An arginine sits at the start of a helix in this DUF4325 domain-containing protein from Geodermatophilus, just after a pair of glycines, with both its charged side chain and its backbone available to a partner. Around it, short loops and neighboring helices form the site for our binder, an antibody Fv.

Target sequence: MTVPAVLPPIEVPQLSGGRERARALVDGLADRMGGATIVVDFRRMVAGTPSFADELVTRVLVDGGAALLRAEHVSREFGEYLLEAARDHGVAERLQTA

Starting design: VH: QVQLQESGPGLVKPSETLSLTCTVSGFSLKRFVWHWVRQAPGKGLEWLGVILSSGVTAYNTPFTSRLTISVDTSKNQFSLKLSSVTAADTAVYYCARTDPHDDIHWGQGTLVTVSS VL: EIVLTQSPDFQSVTPKEKVTITCRASQSDLGAMHWYQQKPDQSPKLLIKHASESLSGIPSRFSGSGSGTDFTLTINSLEAEDAATYYCQQYDGLSLTFGQGTKLEIK

Modelled complex:
Amino acid sequence: MTVPAVLPPIEVPQLSGGRERARALVDGLADRMGGATIVVDFRRMVAGTPSFADELVTRVLVDGGAALLRAEHVSREFGEYLLEAARDHGVAERLQTA
Amino acid sequence: QVQLQESGPGLVKPSETLSLTCTVSGFSLKRFVWHWVRQAPGKGLEWLGVILSSGVTAYNTPFTSRLTISVDTSKNQFSLKLSSVTAADTAVYYCARTDPHDDIHWGQGTLVTVSS
Amino acid sequence: EIVLTQSPDFQSVTPKEKVTITCRASQSDLGAMHWYQQKPDQSPKLLIKHASESLSGIPSRFSGSGSGTDFTLTINSLEAEDAATYYCQQYDGLSLTFGQGTKLEIK
């Protein structure tokens, strides 16, 4: 089975809030997202906001066209924010949380 | 329609603790980020701090030693305590939320006067 | 950390004139910038969100522009009911920062 190109996991800040901070986190990868698996590692995150989650989903799955967004080490609360955003944008089948 | 309502004593004596509660209706505390803001008479708006539904807080620097913000998810409320108040803490206090689009929504505000 | 400095602090203006209020951030921000109108004894009312986005129910004479550190609220033809204090406000994802306010009065 051939695996698409895999980028290094993206690490998030301990305090992950706001759309602009989420956008800045992924802007440099925009031209490499199409069809890719994008892994985000939430191990360092102490708290994240719904707007950070919504922007992350928007930039990676909606605008970036990634085949899969994989959220690793995500809290239950923030995982719910990601899922809510993904459902709102119709891309929930391309979101995995762990 | 009122979705955020501040409540608490309107008068607090100097050196005591100012306590306010924001009661939230129509929204789960989990979906939003919750703030306290105040405005002294004739002055501008001053952000006091924020709380997430997880209980994580951040406070504006001048208030870090005196301010506690807390959340009670069972009552759908979040609260402010400001210790060691002086006349300079007389203000209208607002609770507010920011939504997933980073839009801010304000409560109606409540005046608290610090006076002997 | 970020300071928002508005200009002017106060302006007495004639109806139908164009009014410009500026807001300068002390550093290039990563946050949403909003403009509010506040009349005496009222909560702040949102006029412009995300620097330039119009809102339903807000007169079209209000517009916003800017990016980076420099932002502008424009009232293209001032009306008497526009006498109020105007604030810029930035949300950086956790903190709210407000400009000091600009009071407009009618001559």

All the structures and binding outcomes here come from computation, and none has been measured. Residues are numbered sequentially along each chain, with the binder's marked VH or VL.

That arginine is target R19, and in the starting model VH P100 and VH D102 both hydrogen-bond to it. Elsewhere, VH meets the target loop at A47 and T49, along with the helix carrying E77, Y81 and E84. VL touches target L15, E20 and R21. This design is the first running best.

## Trial 1: VL L94H

With VL L94H, in CDR-L3, predicted affinity falls sharply. The leucine rests against target L15, whereas the histidine variant cannot be placed reliably on the target. A more polar side chain may suit this hydrophobic neighbor poorly, but there are no dependable contacts to confirm that.

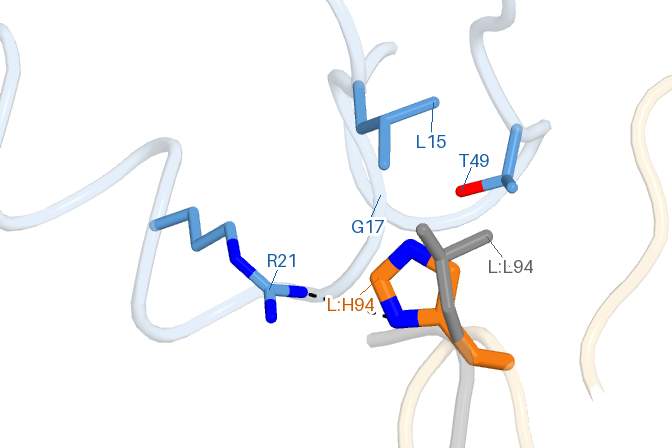
VL L94H, with the old side chain in gray, the new one in orange, and target L15, G17, R21 and T49 in blue. Only one of the repeated predictions is pictured each time, with dashes for its possible hydrogen bonds; the text goes by what most predictions agree on, which may be fewer bonds.

## Trial 2: VL L94F

VL L94F is favored by the calculation and becomes the running best. Phenylalanine keeps the contact with target L15 and extends to S16, G17, A47 and T49. Its broad, nonpolar ring probably helps by spanning the two target loops, whose small residues let it lie close to the backbone.

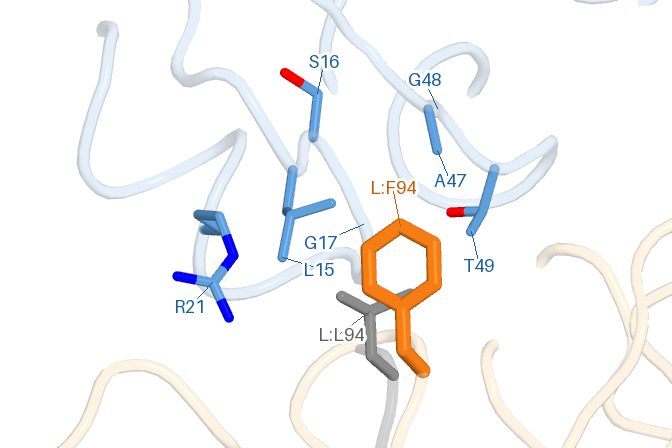
VL L94F among target L15, S16, G17, A47 and T49.

## Trial 3: VL G93Q

Next door, VL G93Q ranks worse than the running best. The glycine only grazes target G17, G18 and T49. Glutamine leans on target R21, while VL D92 exchanges its backbone hydrogen bond to that arginine for a salt bridge. The added side chain seems to disturb how the loop sits.

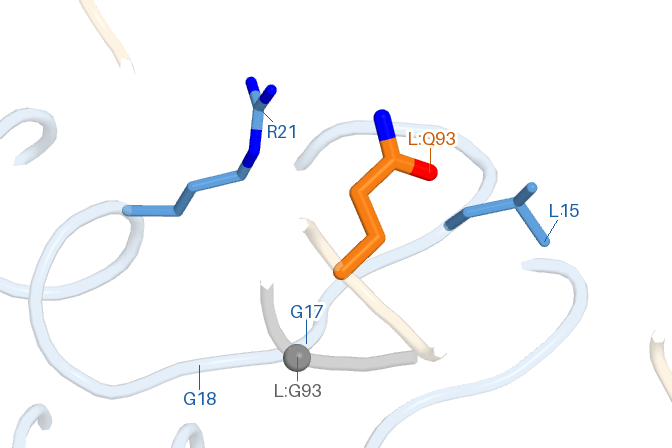
VL G93Q beside target L15, G17, G18 and R21.

## Trial 4: VH P100R

Computed binding goes up with VH P100R, in CDR-H3. Like the proline, arginine hydrogen-bonds to target R19 through its backbone, but it also lies against target P50 and forms salt bridges with D54 and D88. A long, positive side chain is a natural match for these acids, which likely explains the gain.

Elsewhere, VL D92 adds a salt bridge to target R21, and VH R31 loses its packing against target E84. The running best now carries VH P100R + VL L94F.

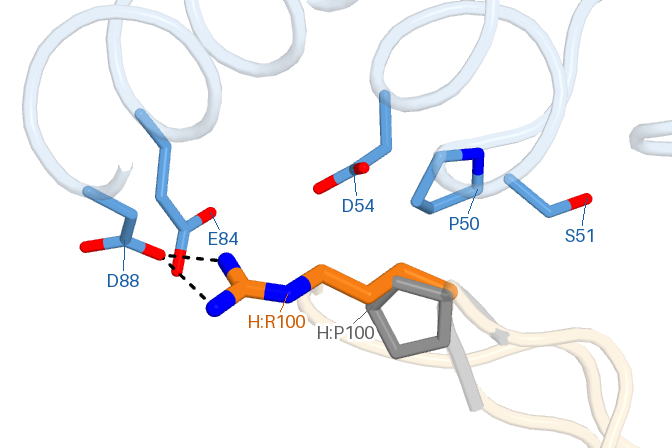
VH P100R with target P50, S51, D54, E84 and D88.

## Trial 5: VH D102E

VH D102E leaves predicted affinity about where it was. The aspartate touches target G18 and hydrogen-bonds to S51 and the backbone of R19. Glutamate keeps both bonds and rests against those same partners, suggesting that either length of acid can serve. VL F94 gains contact with target R21 as VL L30 loses R21 and A24. With no clear gain, aspartate stays.

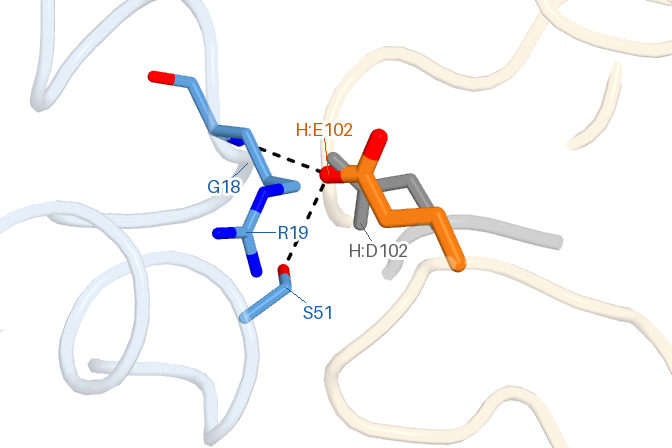
VH D102E next to target G18, R19 and S51.

## Trial 6: VH L52Q

The calculation disfavors VH L52Q, in CDR-H2. In the running best, leucine only brushes target A47 and G48. Glutamine makes a hydrogen bond to the G48 backbone, and VH S54 gains one to target E77. However, VH K30 loses its backbone bond to target Y81, and VH R100 no longer lies snugly against target D88. The new bonds may come at the expense of the wider fit.

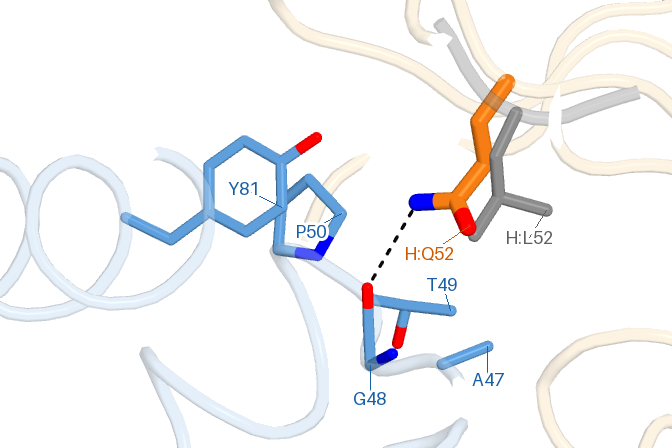
VH L52Q near target A47, G48, T49, P50 and Y81.

## Trial 7: VL G93D

VL G93D ranks far worse. Where glycine makes only glancing contact, aspartate forms a salt bridge with target R21. Meanwhile, VL L30 loses target R21 and A24, and VH D102 trades its bond to the target R19 backbone for a salt bridge with that residue. The new charge pairs apparently cannot make up for the arrangement they displace.

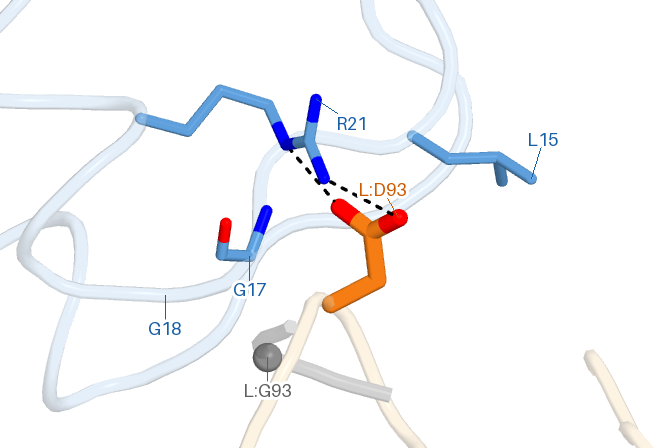
VL G93D with target L15, G17, G18 and R21.

## Trial 8: VH D102S

Computed binding goes down steeply with VH D102S. Serine scarcely reaches target S51, and the aspartate's hydrogen bonds to S51 and the R19 backbone disappear. VH K30 also loses its bond to target Y81 and VL L30 loses target R21 and A24, although VH V33 picks up target P50. A short, neutral hydroxyl seems a poor replacement for a carboxylate at the start of a helix, where backbone NH groups often welcome a negative charge.

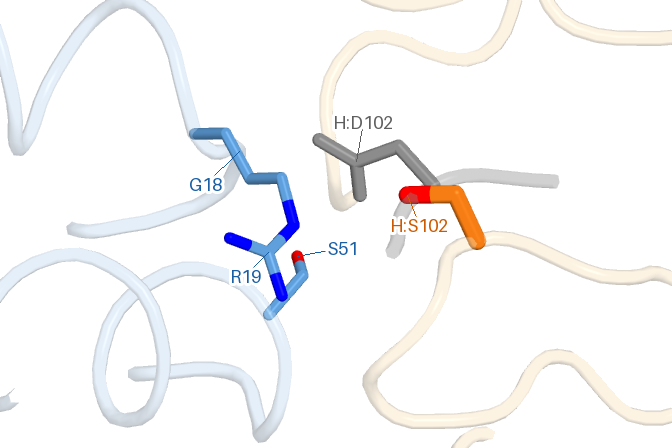
VH D102S beside target G18, R19 and S51.

## Trial 9: VL D92N

VL D92N ranks about level with the running best and is not carried forward. Asparagine gives up the salt bridge to target R21 but keeps the hydrogen bond from its own backbone, and VL D29 adds a backbone bond to the same arginine. The charge therefore looks dispensable, though the new bond may be compensating for it.

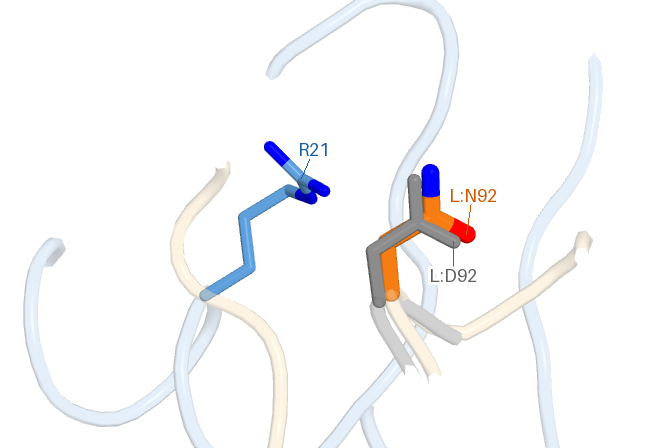
VL D92N and target R21.

## Trial 10: VL G93A

Predicted affinity falls with VL G93A. The added methyl group meets target R21, while VL D92 loses its backbone bond to that residue. VL L30 also loses target A24 and VH R100 its salt bridge to target D54, though VH V56 gains contact with target A47. Since alanine, glutamine and aspartate all rank below glycine, this position probably needs glycine's small size or its backbone freedom.

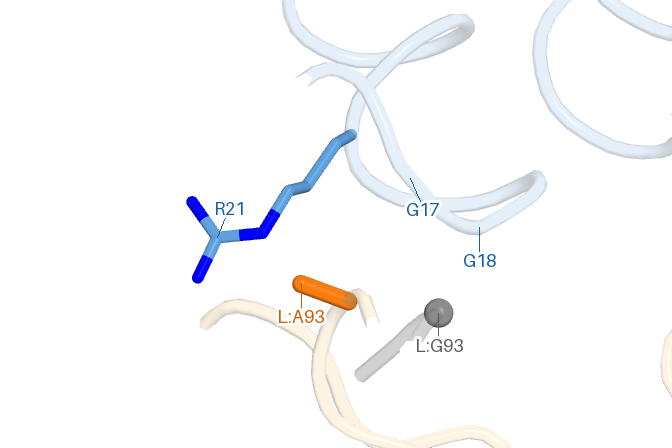
VL G93A near target G17, G18 and R21.

## Trial 11: VH D103N

VH D103N is disfavored by the calculation. Neither residue makes lasting contact with the target, so direct contacts do not explain the result. The salt bridge between VH R100 and target D54 is lost, however, hinting that the aspartate helps hold CDR-H3 in shape.

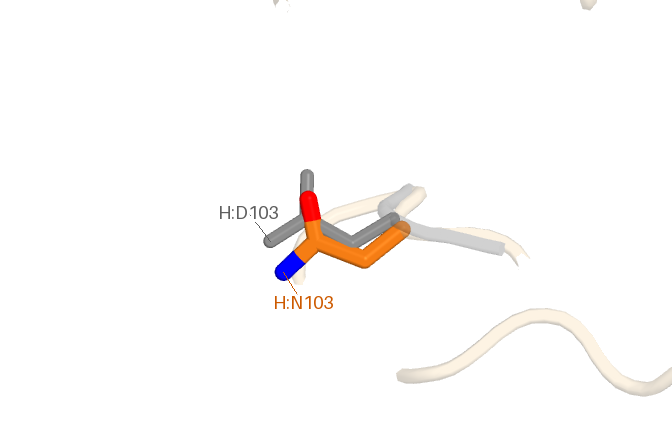
VH D103N, with no target residue close enough to be drawn.

## Trial 12: VH V33Y

In CDR-H1, VH V33Y sends computed binding far down. Valine sits against target T49, but the tyrosine variant yields no trustworthy bound arrangement. The large ring may simply not fit where the compact valine does, although no contacts are available to test that idea.

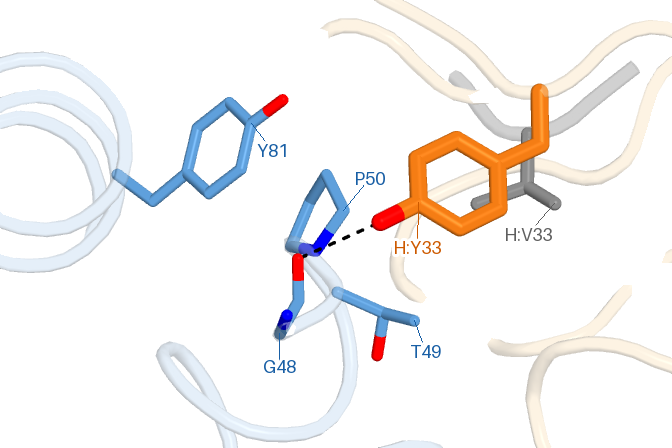
VH V33Y with target G48, T49, P50 and Y81.

## Trial 13: VL D92Y

The design with VL D92Y ranks worse. Both the backbone hydrogen bond and the salt bridge to target R21 vanish, and tyrosine finds no stable partner. VH D102 also loses its bond to the target R19 backbone, and VL L30 comes away from target R21 and A24. Because neutral asparagine is tolerated here, the ring's bulk is a likelier cause than the missing charge.

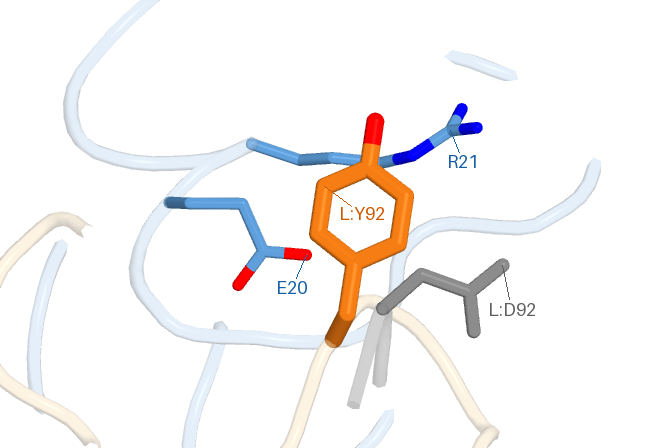
VL D92Y beside target E20 and R21.

## Trial 14: VL F94M

VL F94M lowers predicted affinity. Phenylalanine covers target L15, S16, G17, A47 and T49, whereas methionine just skims A47 and T49. A new hydrogen bond from VL H50 to target E20 does not rescue the design. Being hydrophobic appears insufficient here, since the flexible chain fails to reproduce the ring's broad contact.

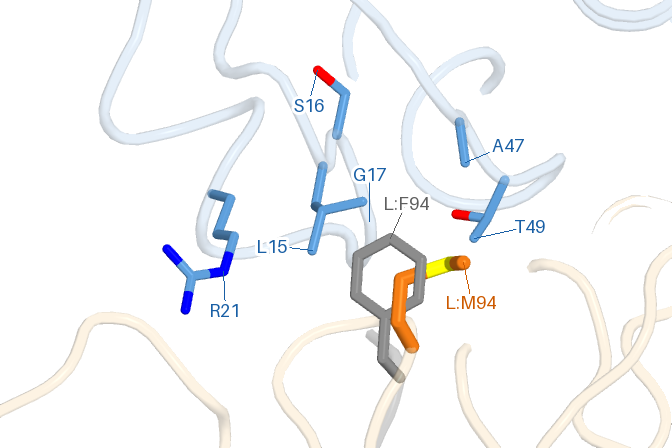
VL F94M among target L15, S16, G17, R21, A47 and T49.

## Trial 15: VL F94L

Restoring the starting residue with VL F94L brings computed binding down. Leucine touches target L15 and G17 but misses S16, A47 and T49. VH R100 loses its packing against target D54 and VL L30 loses target A24, while VH V56 gains target A47. Phenylalanine's predicted advantage thus holds with either proline or arginine at VH position 100.

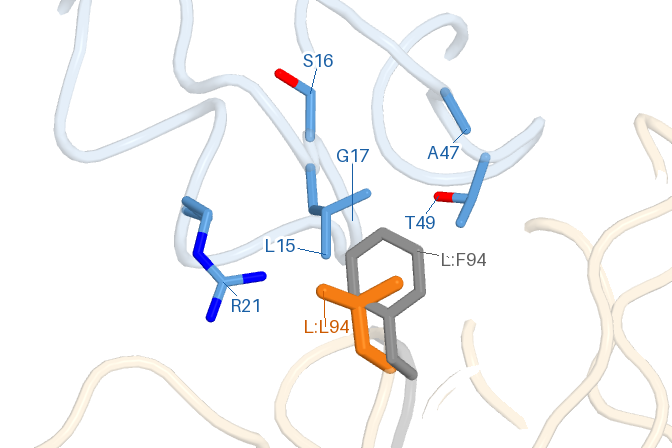
VL F94L with target L15, S16, G17, R21, A47 and T49.

## Trial 16: VH S53R

The calculation disfavors VH S53R, in CDR-H2. Serine hydrogen-bonds to target E77, while arginine makes only faint contact with E77 and Y81 and forms no salt bridge. VH S54 takes over the bond to target E77 and VH R31 pairs with target D88, but VH R100 loses target P50. Arginine may be too long to use an acid that serine already reaches.

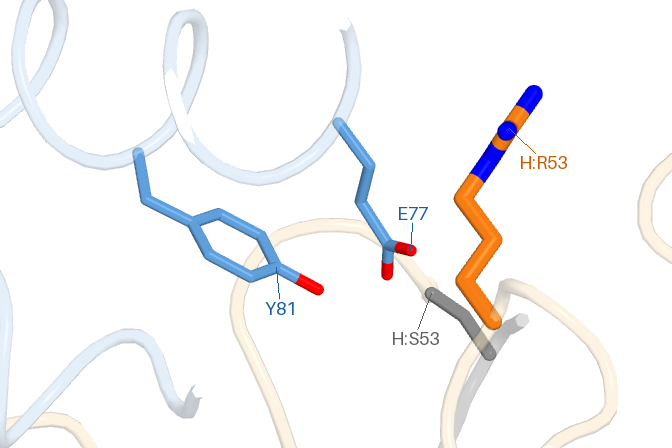
VH S53R next to target E77 and Y81.

## Trial 17: VL F94V

With VL F94V, predicted affinity falls. Of the surface that phenylalanine covers, valine retains only target L15, and VH R100 also loses its close fit against target D88. The short, branched side chain presumably cannot span the two target loops, and phenylalanine stays.

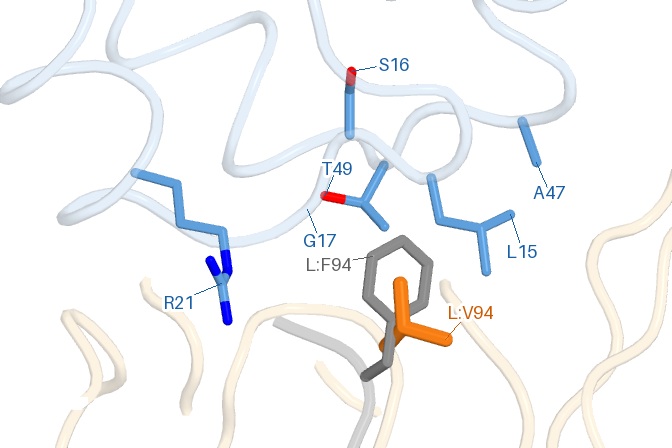
VL F94V near target L15, S16, G17, R21, A47 and T49.

## The final design and the target's preferences

The best design overall is VH P100R + VL L94F. It ranks far better than the start, and its interface is predicted with moderate confidence.

Final design: VH: QVQLQESGPGLVKPSETLSLTCTVSGFSLKRFVWHWVRQAPGKGLEWLGVILSSGVTAYNTPFTSRLTISVDTSKNQFSLKLSSVTAADTAVYYCARTDRHDDIHWGQGTLVTVSS VL: EIVLTQSPDFQSVTPKEKVTITCRASQSDLGAMHWYQQKPDQSPKLLIKHASESLSGIPSRFSGSGSGTDFTLTINSLEAEDAATYYCQQYDGFSLTFGQGTKLEIK

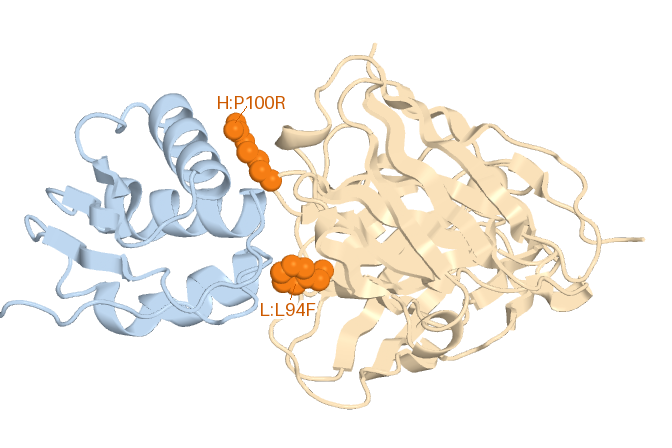
The whole final complex, with the target in pale blue, the binder in pale orange, and the side chains from VH P100R + VL L94F as orange spheres.

The predictions favor a broad, nonpolar ring at VL 94, spanning the target loops around L15 and A47. Leucine, valine and methionine all cover less, and histidine fares far worse than leucine. At VH 100 they favor arginine, which reaches target D54 and D88. At VH 102 they favor an acid, either aspartate or glutamate, that hydrogen-bonds to target S51 and the R19 backbone.

Around these anchors, compact residues are preferred: valine at VH 33 against target T49, serine at VH 53 for target E77, and aspartate or asparagine at VL 92, with its backbone bonded to target R21. VH K30, VH R31 and VL L30 also contribute contacts, though no trial varies them. Glycine at VL 93, leucine at VH 52 and aspartate at VH 103 rank above the replacements tried, despite having little or no contact with the target.

The changes to avoid, by these predictions, are a side chain at VL 93, a short neutral residue at VH 102, and added bulk at VH 33, VH 53 or VL 92. Even a new salt bridge or hydrogen bond can leave a design ranking worse when established contacts are lost along the way.